Scientist: The target is a rhodanese-like domain-containing protein from Butyricicoccus, or possibly one domain of it: MQIYRKTTQQMMADTRDKLILDLRKNREFRLGTIPGAVHIYWEDLQNQMQELPKDKPIYMMCYTGETSDEFAQWMQEHGWEAYSIEDGYRGFYRWQITQE

The starting design is an 85-residue minibinder: SEEEQMEREARAVIRLGRRRGESPREIFRAVMAGFVVMQLLPAGMSLEEIERFLRERGRRVAREVGLPPSEADEVIEYILEILRD

A model of the two together, with the target as the first chain:
């Protein structure tokens, strides 16, 4: 696994004060998201990168993980502690329905 | 197949919701929203196609979870309103 990827389980196990970003379109966010996530569509995030905190971990989710992988990789190269959630919302959805 | 996976996931959502004490309405909404986000939007379905899918599949799901048809229609309309925005 790449150092910029975390599974849903790994993210949930991270008890630090963290920022979770949902990078999907607003309508997808409204249909269901990761609890506590802040919505910012990836095109809008692209224009606001410098406003993101560098002093706390940032977990990013899109639908499959591809867009968030690109952001996480770039951000780690530029001083953020940033992660892409493996398999995006699809991975979170499947993780949550398997909780016993 | 994708349909088999979707059906398995829907059953898991129902089972989990019942275990957590969620209402029939909450469980129904979770199943319908799951169809949309996990299958229908990725497949590129039009809003009209999504509406037909949800109303057809929703009848069986509503029966299974004990949700009256009028309430199931309200939930589906709410989801369609989100998709229209």
């Amino acid at each position: 696994m790449q150092i910029y990827r975390k599974t849903t389980q790994q993210m949930m196990a991270d008890t630090r004060d963290k920022l979770i970003l949902d990078l999907r379109k607003n309508r997808e966010f409204r249909l269901g998201t990761i609890p506590g996530a802040v919505h910012i569509y990836w095109e809008d995030l692209q224009n606001q990168m410098q406003e993101l905190p560098k002093d706390k971990p940032i977990y990013m989710m899109c639908y499959t993980g591809e867009t968030s992988d690109e952001f996480a990789q770039w951000m780690q190269e530029h001083g953020w502690e940033a992660y892409s959630i493996e398999d995006g919302y699809r991975g979170f959805y499947r993780w949550q329905i398997t909780q016993e | 197949s994708e349909e088999e996976q979707m059906e398995r996931e829907a059953r898991a959502v129902i089972r989990l919701g019942r275990r957590r004490g969620e209402s029939p309405r909450e469980i129904f909404r979770a199943v319908m929203a799951g169809f949309v986000v996990m299958q229908l939007l990725p497949a590129g379905m039009s809003l009209e196609e999504i509406e037909r899918f949800l109303r057809e599949r929703g009848r069986r799901v509503a029966r299974e979870v004990g949700l009256p048809p009028s309430e199931a229609d309200e939930v589906i309309e709410y989801i369609l309103e989100i998709l229209r925005d």

How does it sit?

Colleague: Binder helix 1 lays E9 and A12 against target I97, with E9 also touching Y93 and forming a salt bridge to R94. From helix 2, V36 and V37 meet target L31, M38 lies against R90, Y93 and R94, and P42 rests on Y63. Helix 4 brings I79 and I82 to target L31, and binder D85 pairs with R30. These structures, like the binding changes, come from a model's predictions for each variant, not from measurement.

Scientist: Is predicted binding better after M38W in the binder, or not?

Colleague: Not. It's far worse. Methionine fits against target R90, Y93 and R94, whereas tryptophan yields no reliable binding pose. Its rigid double ring is probably too bulky there.

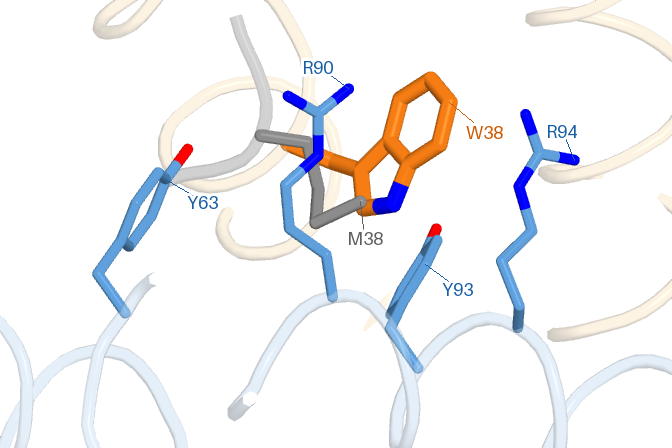
M38W beside target Y63, R90, Y93 and R94, with the old side chain gray, the new one orange and target residues blue. The close-ups each come from a single predicted structure, whose polar contacts are dashed; the text counts only contacts that most of the models share.

Scientist: With E9D/Q39Y, does the modelled binder become less sticky?

Colleague: No, stickier, so this becomes the working design. D9 keeps glutamate's contacts, including the salt bridge to target R94. Binder Q39 has no steady partner, but Y39 hydrogen-bonds to that same arginine. The new bond may outweigh some lost packing by binder V37 and M38, though this mutant can't separate the two replacements.

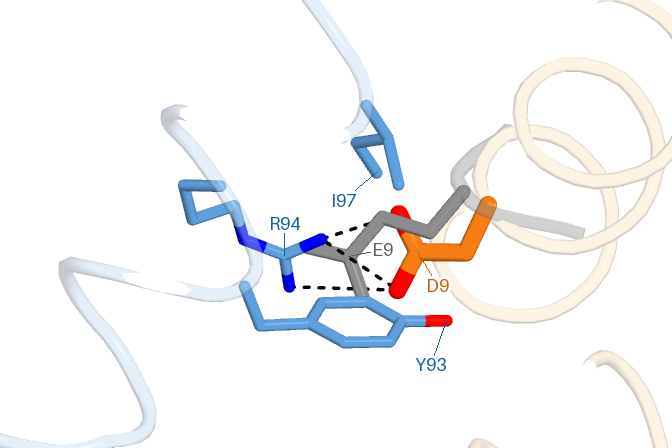
E9D with target Y93, R94 and I97.

Scientist: Does Y78Q/E81R make the predicted association less stable?

Colleague: No, more stable, and both replacements join the working design. Neither helix 4 position contacts the target steadily, before or after. Elsewhere, binder R29 gains a hydrogen bond to the backbone of target L31, and binder V37 regains a backbone bond to Y63. Any effect seems indirect, and the contacts don't reveal its cause.

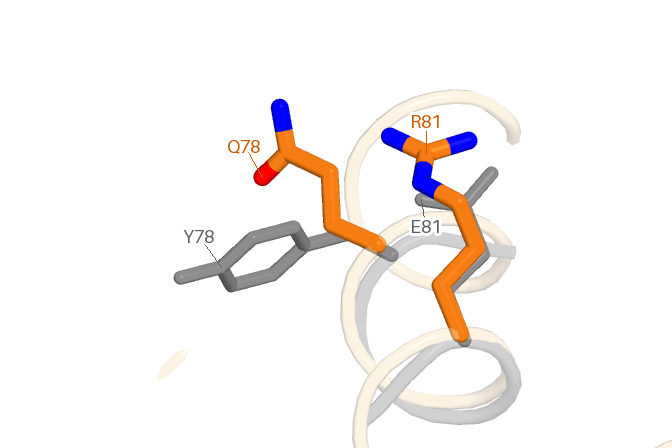
Y78Q/E81R, with no target residue close enough to be drawn.

Scientist: Is G34K/I82V likely to gain or lose affinity?

Colleague: It's predicted to lose a great deal. Binder G34 only grazes target Y93, while K34 presses on Y89 and Y93 and hydrogen-bonds to Y89. V82 keeps isoleucine's partners, target R27, R30 and L31. However, binder R29 and Y39 lose their hydrogen bonds. The lysine may crowd the interface, or the smaller valine may fill it poorly.

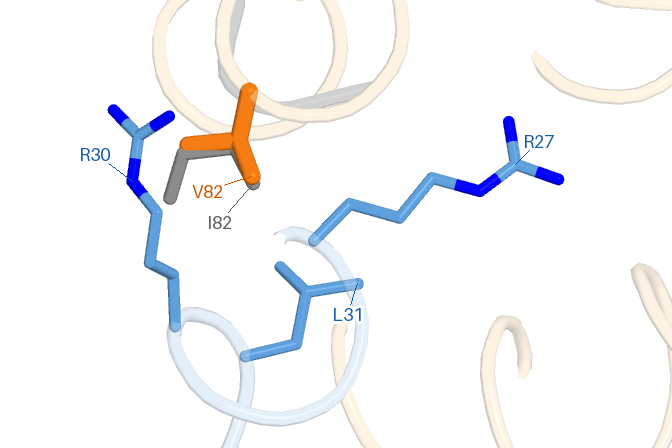
I82V with target R27, R30 and L31.

Scientist: Is binding expected to improve after M38Y/P42V?

Colleague: No, it's much worse. V42 rests on target Y63 as proline does. Y38 gains hydrogen bonds to target R90 and R94 but gives up methionine's contacts with Y63 and Y89, and binder Y39 loses its bond to R94. As with tryptophan, a ring at 38 may fit badly, although removing the proline could also matter.

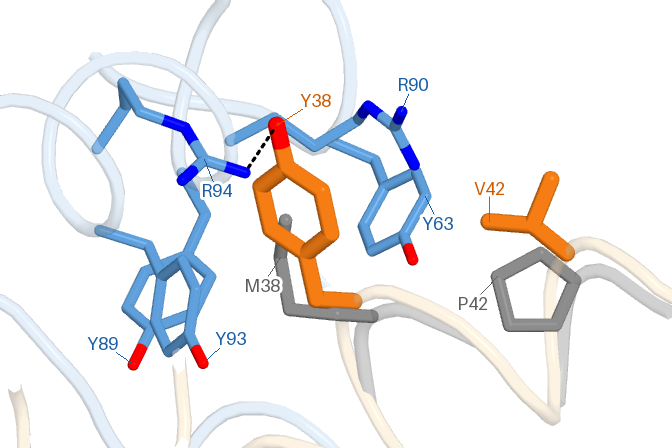
M38Y/P42V with target Y63, Y89, R90, Y93 and R94.

Scientist: Does the reversal D9E leave the binder less sticky in the model?

Colleague: No, about equally sticky, so D9 stays. Either acid lies against target Y93 and I97 and pairs with R94, although contacts with Y63 slip with glutamate. Length seems to matter little here, which suggests Q39Y supplies the earlier gain.

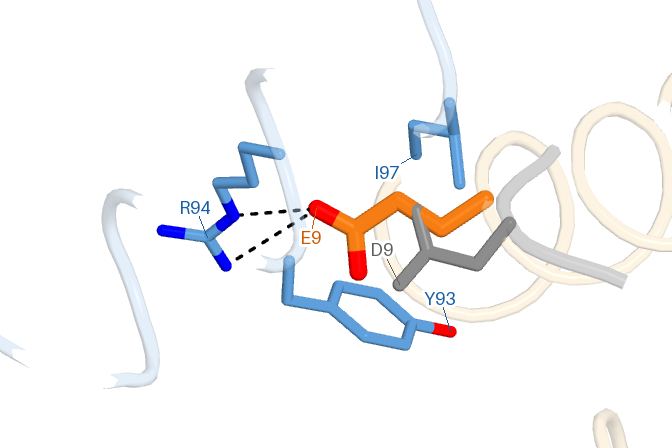
D9E with target Y93, R94 and I97.

Scientist: Does V13S/L83K destabilize the predicted association?

Colleague: Yes, greatly. Binder position 13 only brushes target Y93 and I97 either way. L83 lightly touches target R27 and L31, and K83 keeps only R27. Binder D9 also comes off Y93, and A33 off L31. Both replacements make a hydrophobic position polar, perhaps loosening the binder's own packing, and lysine brings positive charge near an arginine. Either could be responsible.

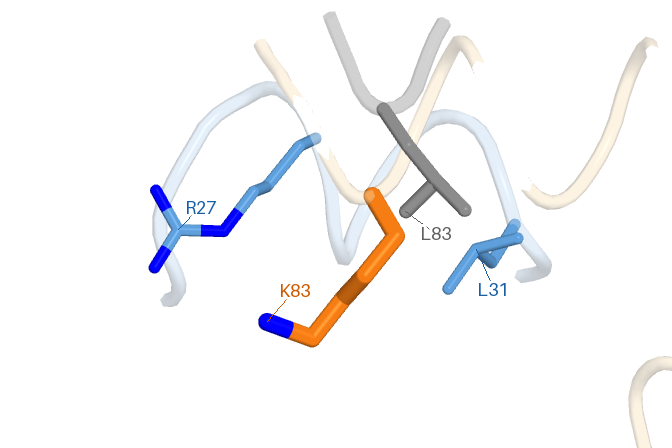
L83K with target R27 and L31.

Scientist: Would you expect D9Y/R20H to gain or lose affinity?

Colleague: To lose it, by a wide predicted margin. Y9 still lies on target Y93 and I97 but cannot form aspartate's salt bridge to R94, and binder Y39 lets go of R94 too. H20 loses arginine's faint contact with target Q96. I suspect the missing charge at 9, though the replacements come together.

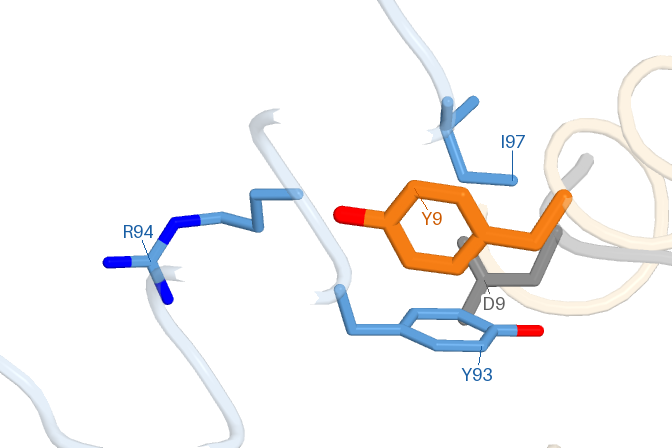
D9Y with target Y93, R94 and I97.

Scientist: Is modelled binding better after L41E?

Colleague: No, it's worse. Binder L41, in helix 2, just skims target R27 and E28. Glutamate forms a salt bridge with R27 but also sits near the negative E28, and binder M38 loses its backbone bond to Y63. Repulsion plausibly outweighs the new pairing.

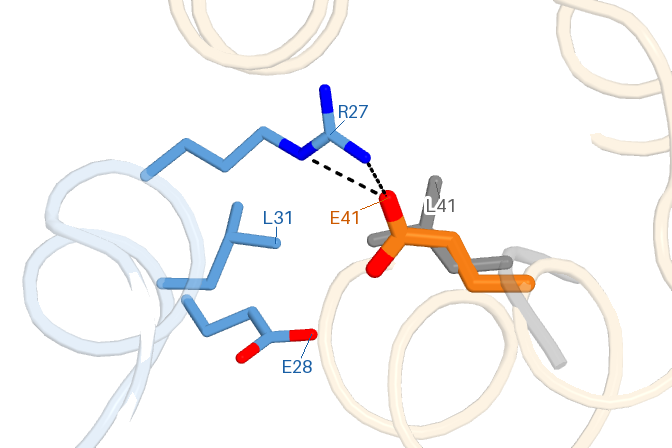
L41E with target R27, E28 and L31.

Scientist: With D9F, is the binder predicted to be less sticky?

Colleague: Yes, far less. Phenylalanine keeps target Y93 but loses I97 and the salt bridge to R94, and the bond from binder Y39 to R94 disappears. A ring apparently can't substitute for the acid.

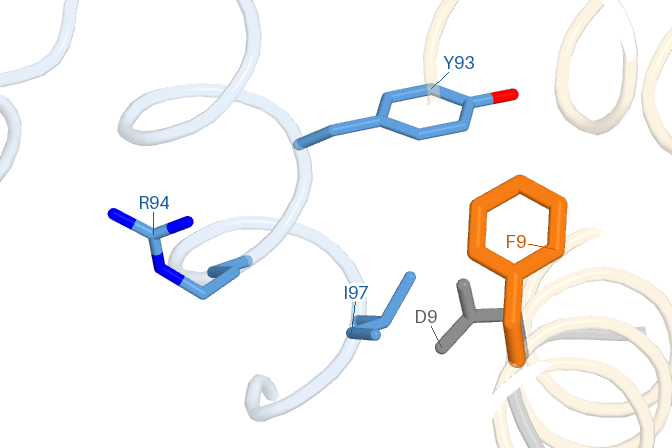
D9F with target Y93, R94 and I97.

Scientist: Does D9Q make the computed association less stable?

Colleague: Yes, though less severely than phenylalanine. Glutamine retains the packing on target Y93 and I97, but the salt bridge and binder Y39's hydrogen bond both go. Since it resembles the tolerated glutamate without the charge, it points to charge as the main need at 9.

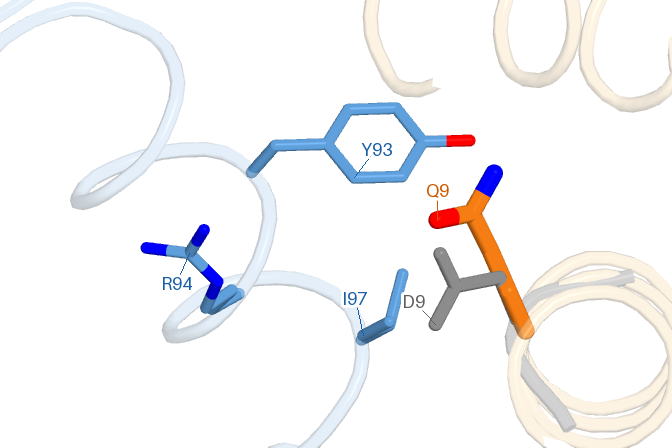
D9Q with target Y93, R94 and I97.

Scientist: Is I82N likely to gain or lose affinity?

Colleague: A large loss is predicted. Isoleucine spans target R27, R30 and L31, while asparagine contacts only R30, adding a hydrogen bond there. Binder R29 also loses its bonds to the target backbone. Leucine and the carbon stems of arginines offer a greasy surface, which a small polar group probably covers poorly.

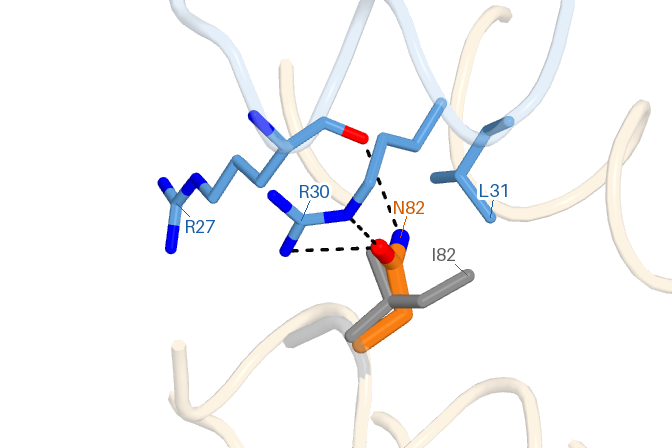
I82N with target R27, R30 and L31.

Scientist: Is predicted binding better after L16M?

Colleague: Not better; essentially unchanged, so L16 stays. Both side chains reach from helix 1 to target Q96, and their similar size and hydrophobicity may make them interchangeable. Binder R19 loses its bond to the backbone of target Q99 at little apparent cost.

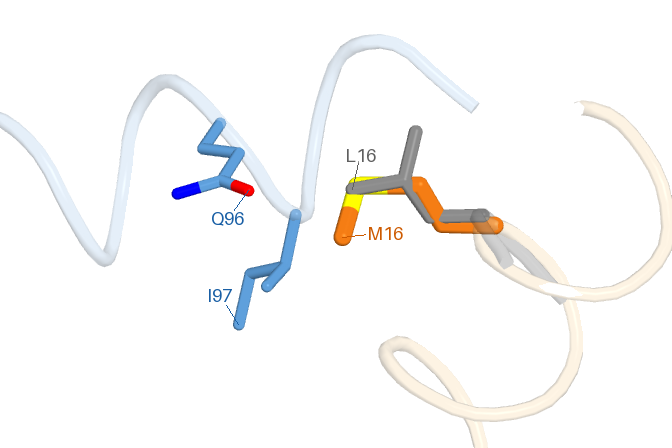
L16M with target Q96 and I97.

Scientist: Does V37L make the modelled binder less sticky?

Colleague: No, stickier, and it enters the working design. Leucine keeps valine's packing on target L31 and Y89 and its backbone bond to Y63, while also reaching E28 and G32. Binder L83 settles onto L31 as well. The extra carbon seems to fill space that valine leaves open.

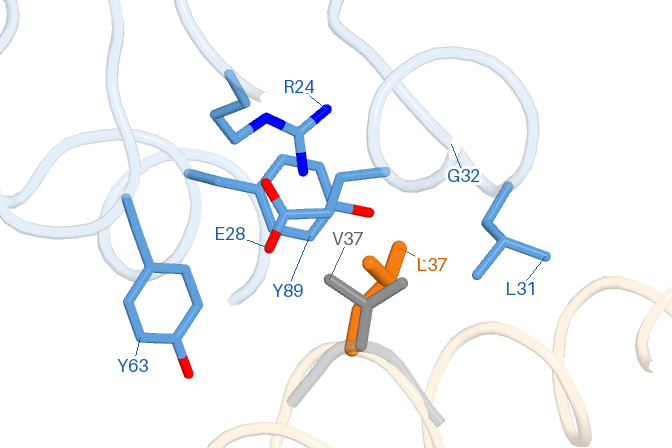
V37L with target R24, E28, L31, G32, Y63 and Y89.

Scientist: Does L83V lower the predicted stability of the complex?

Colleague: No, it's about the same, and L83 stays. Valine preserves the backbone hydrogen bond to target R27, although it and binder V36 both lose touch with L31. A smaller hydrophobic side chain appears sufficient here.

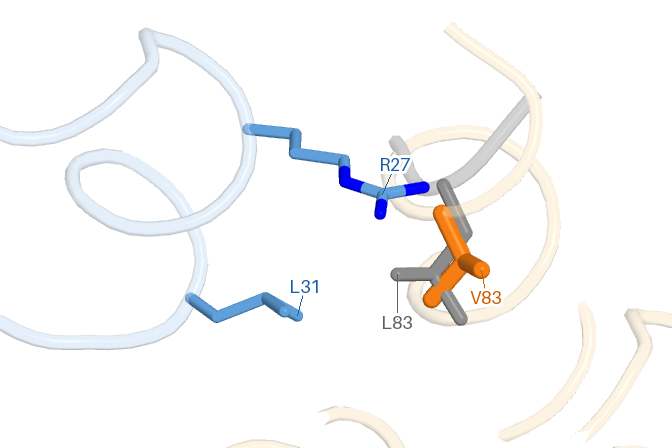
L83V with target R27 and L31.

Scientist: Should L37T/M38N gain or lose affinity?

Colleague: It's expected to lose heavily. Of leucine's partners, T37 keeps only target Y89, and N38 keeps Y93 while dropping Y89 and R90. Shorter, polar side chains probably leave the middle of the interface underfilled, though their separate shares are unknown.

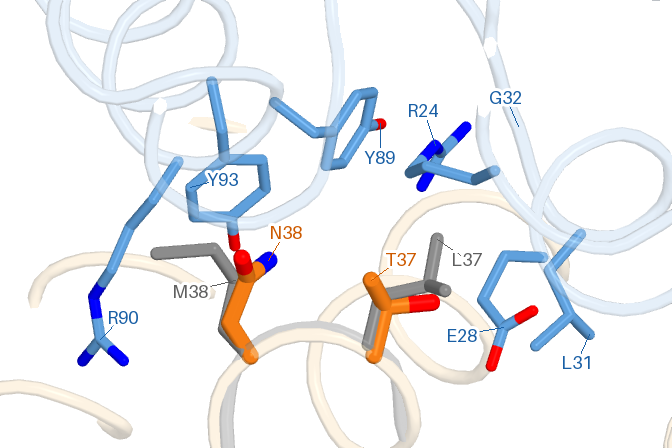
L37T/M38N with target R24, E28, L31, G32, Y89, R90 and Y93.

Scientist: Is computed binding better after L16F/L37F?

Colleague: No, far worse. F16 adds target Q99 to its contact with Q96. F37 keeps target E28, L31 and Y89 but loses G32 and the backbone bond to Y63, while binder V36 and M38 lose some packing. The ring at 37 may be too large, but F16 could contribute.

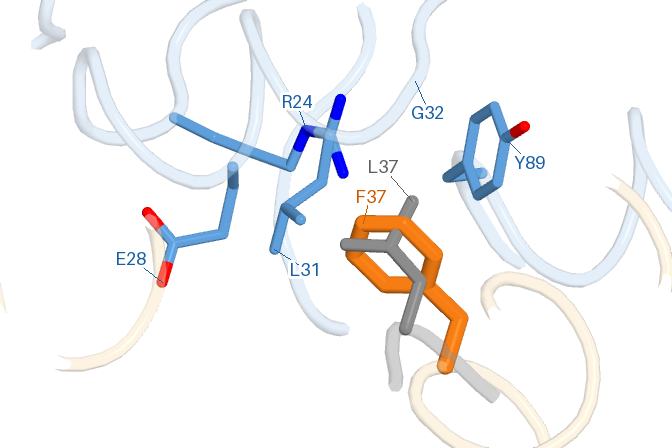
L37F with target R24, E28, L31, G32 and Y89.

Scientist: Which design is best overall?

Colleague: The one carrying E9D/V37L/Q39Y/Y78Q/E81R, which is predicted to bind far better than the start: SEEEQMERDARAVIRLGRRRGESPREIFRAVMAGFVLMYLLPAGMSLEEIERFLRERGRRVAREVGLPPSEADEVIEQILRILRD

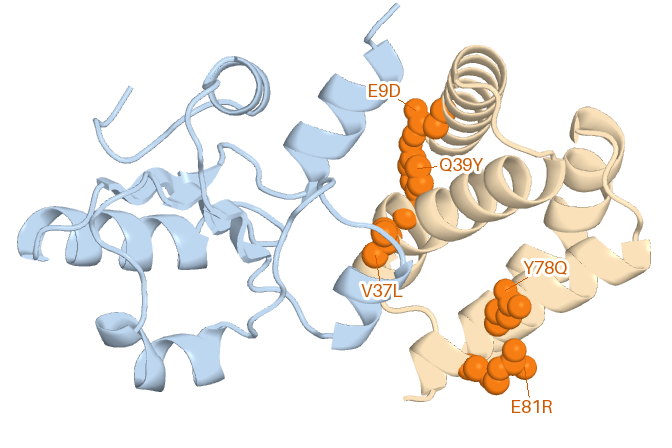
The final complex, with the target pale blue, the binder pale orange and side chains that differ from the start as orange spheres.

Scientist: What does this target want from a binder?

Colleague: The predictions favor medium-sized hydrophobic side chains over its L31, Y89 and Y93: leucine at binder position 37, methionine at 38 and isoleucine at 82. Target R94 is best met by an acid at binder 9, either aspartate or glutamate, apparently helped by tyrosine at 39. Binder 16 accepts leucine or methionine, and 83 leucine or valine. Q78 and R81 are favored as a pair, for reasons the contacts leave unclear.

The predictions argue against removing the charge at 9, putting an acid at 41 beside target E28, or placing asparagine at 82 or tryptophan at 38. Other rings or small polar residues at 37 and 38 also look unfavorable, though that evidence comes from paired replacements. Throughout, a new hydrogen bond or salt bridge is no guarantee of better predicted binding when existing contacts are lost with it.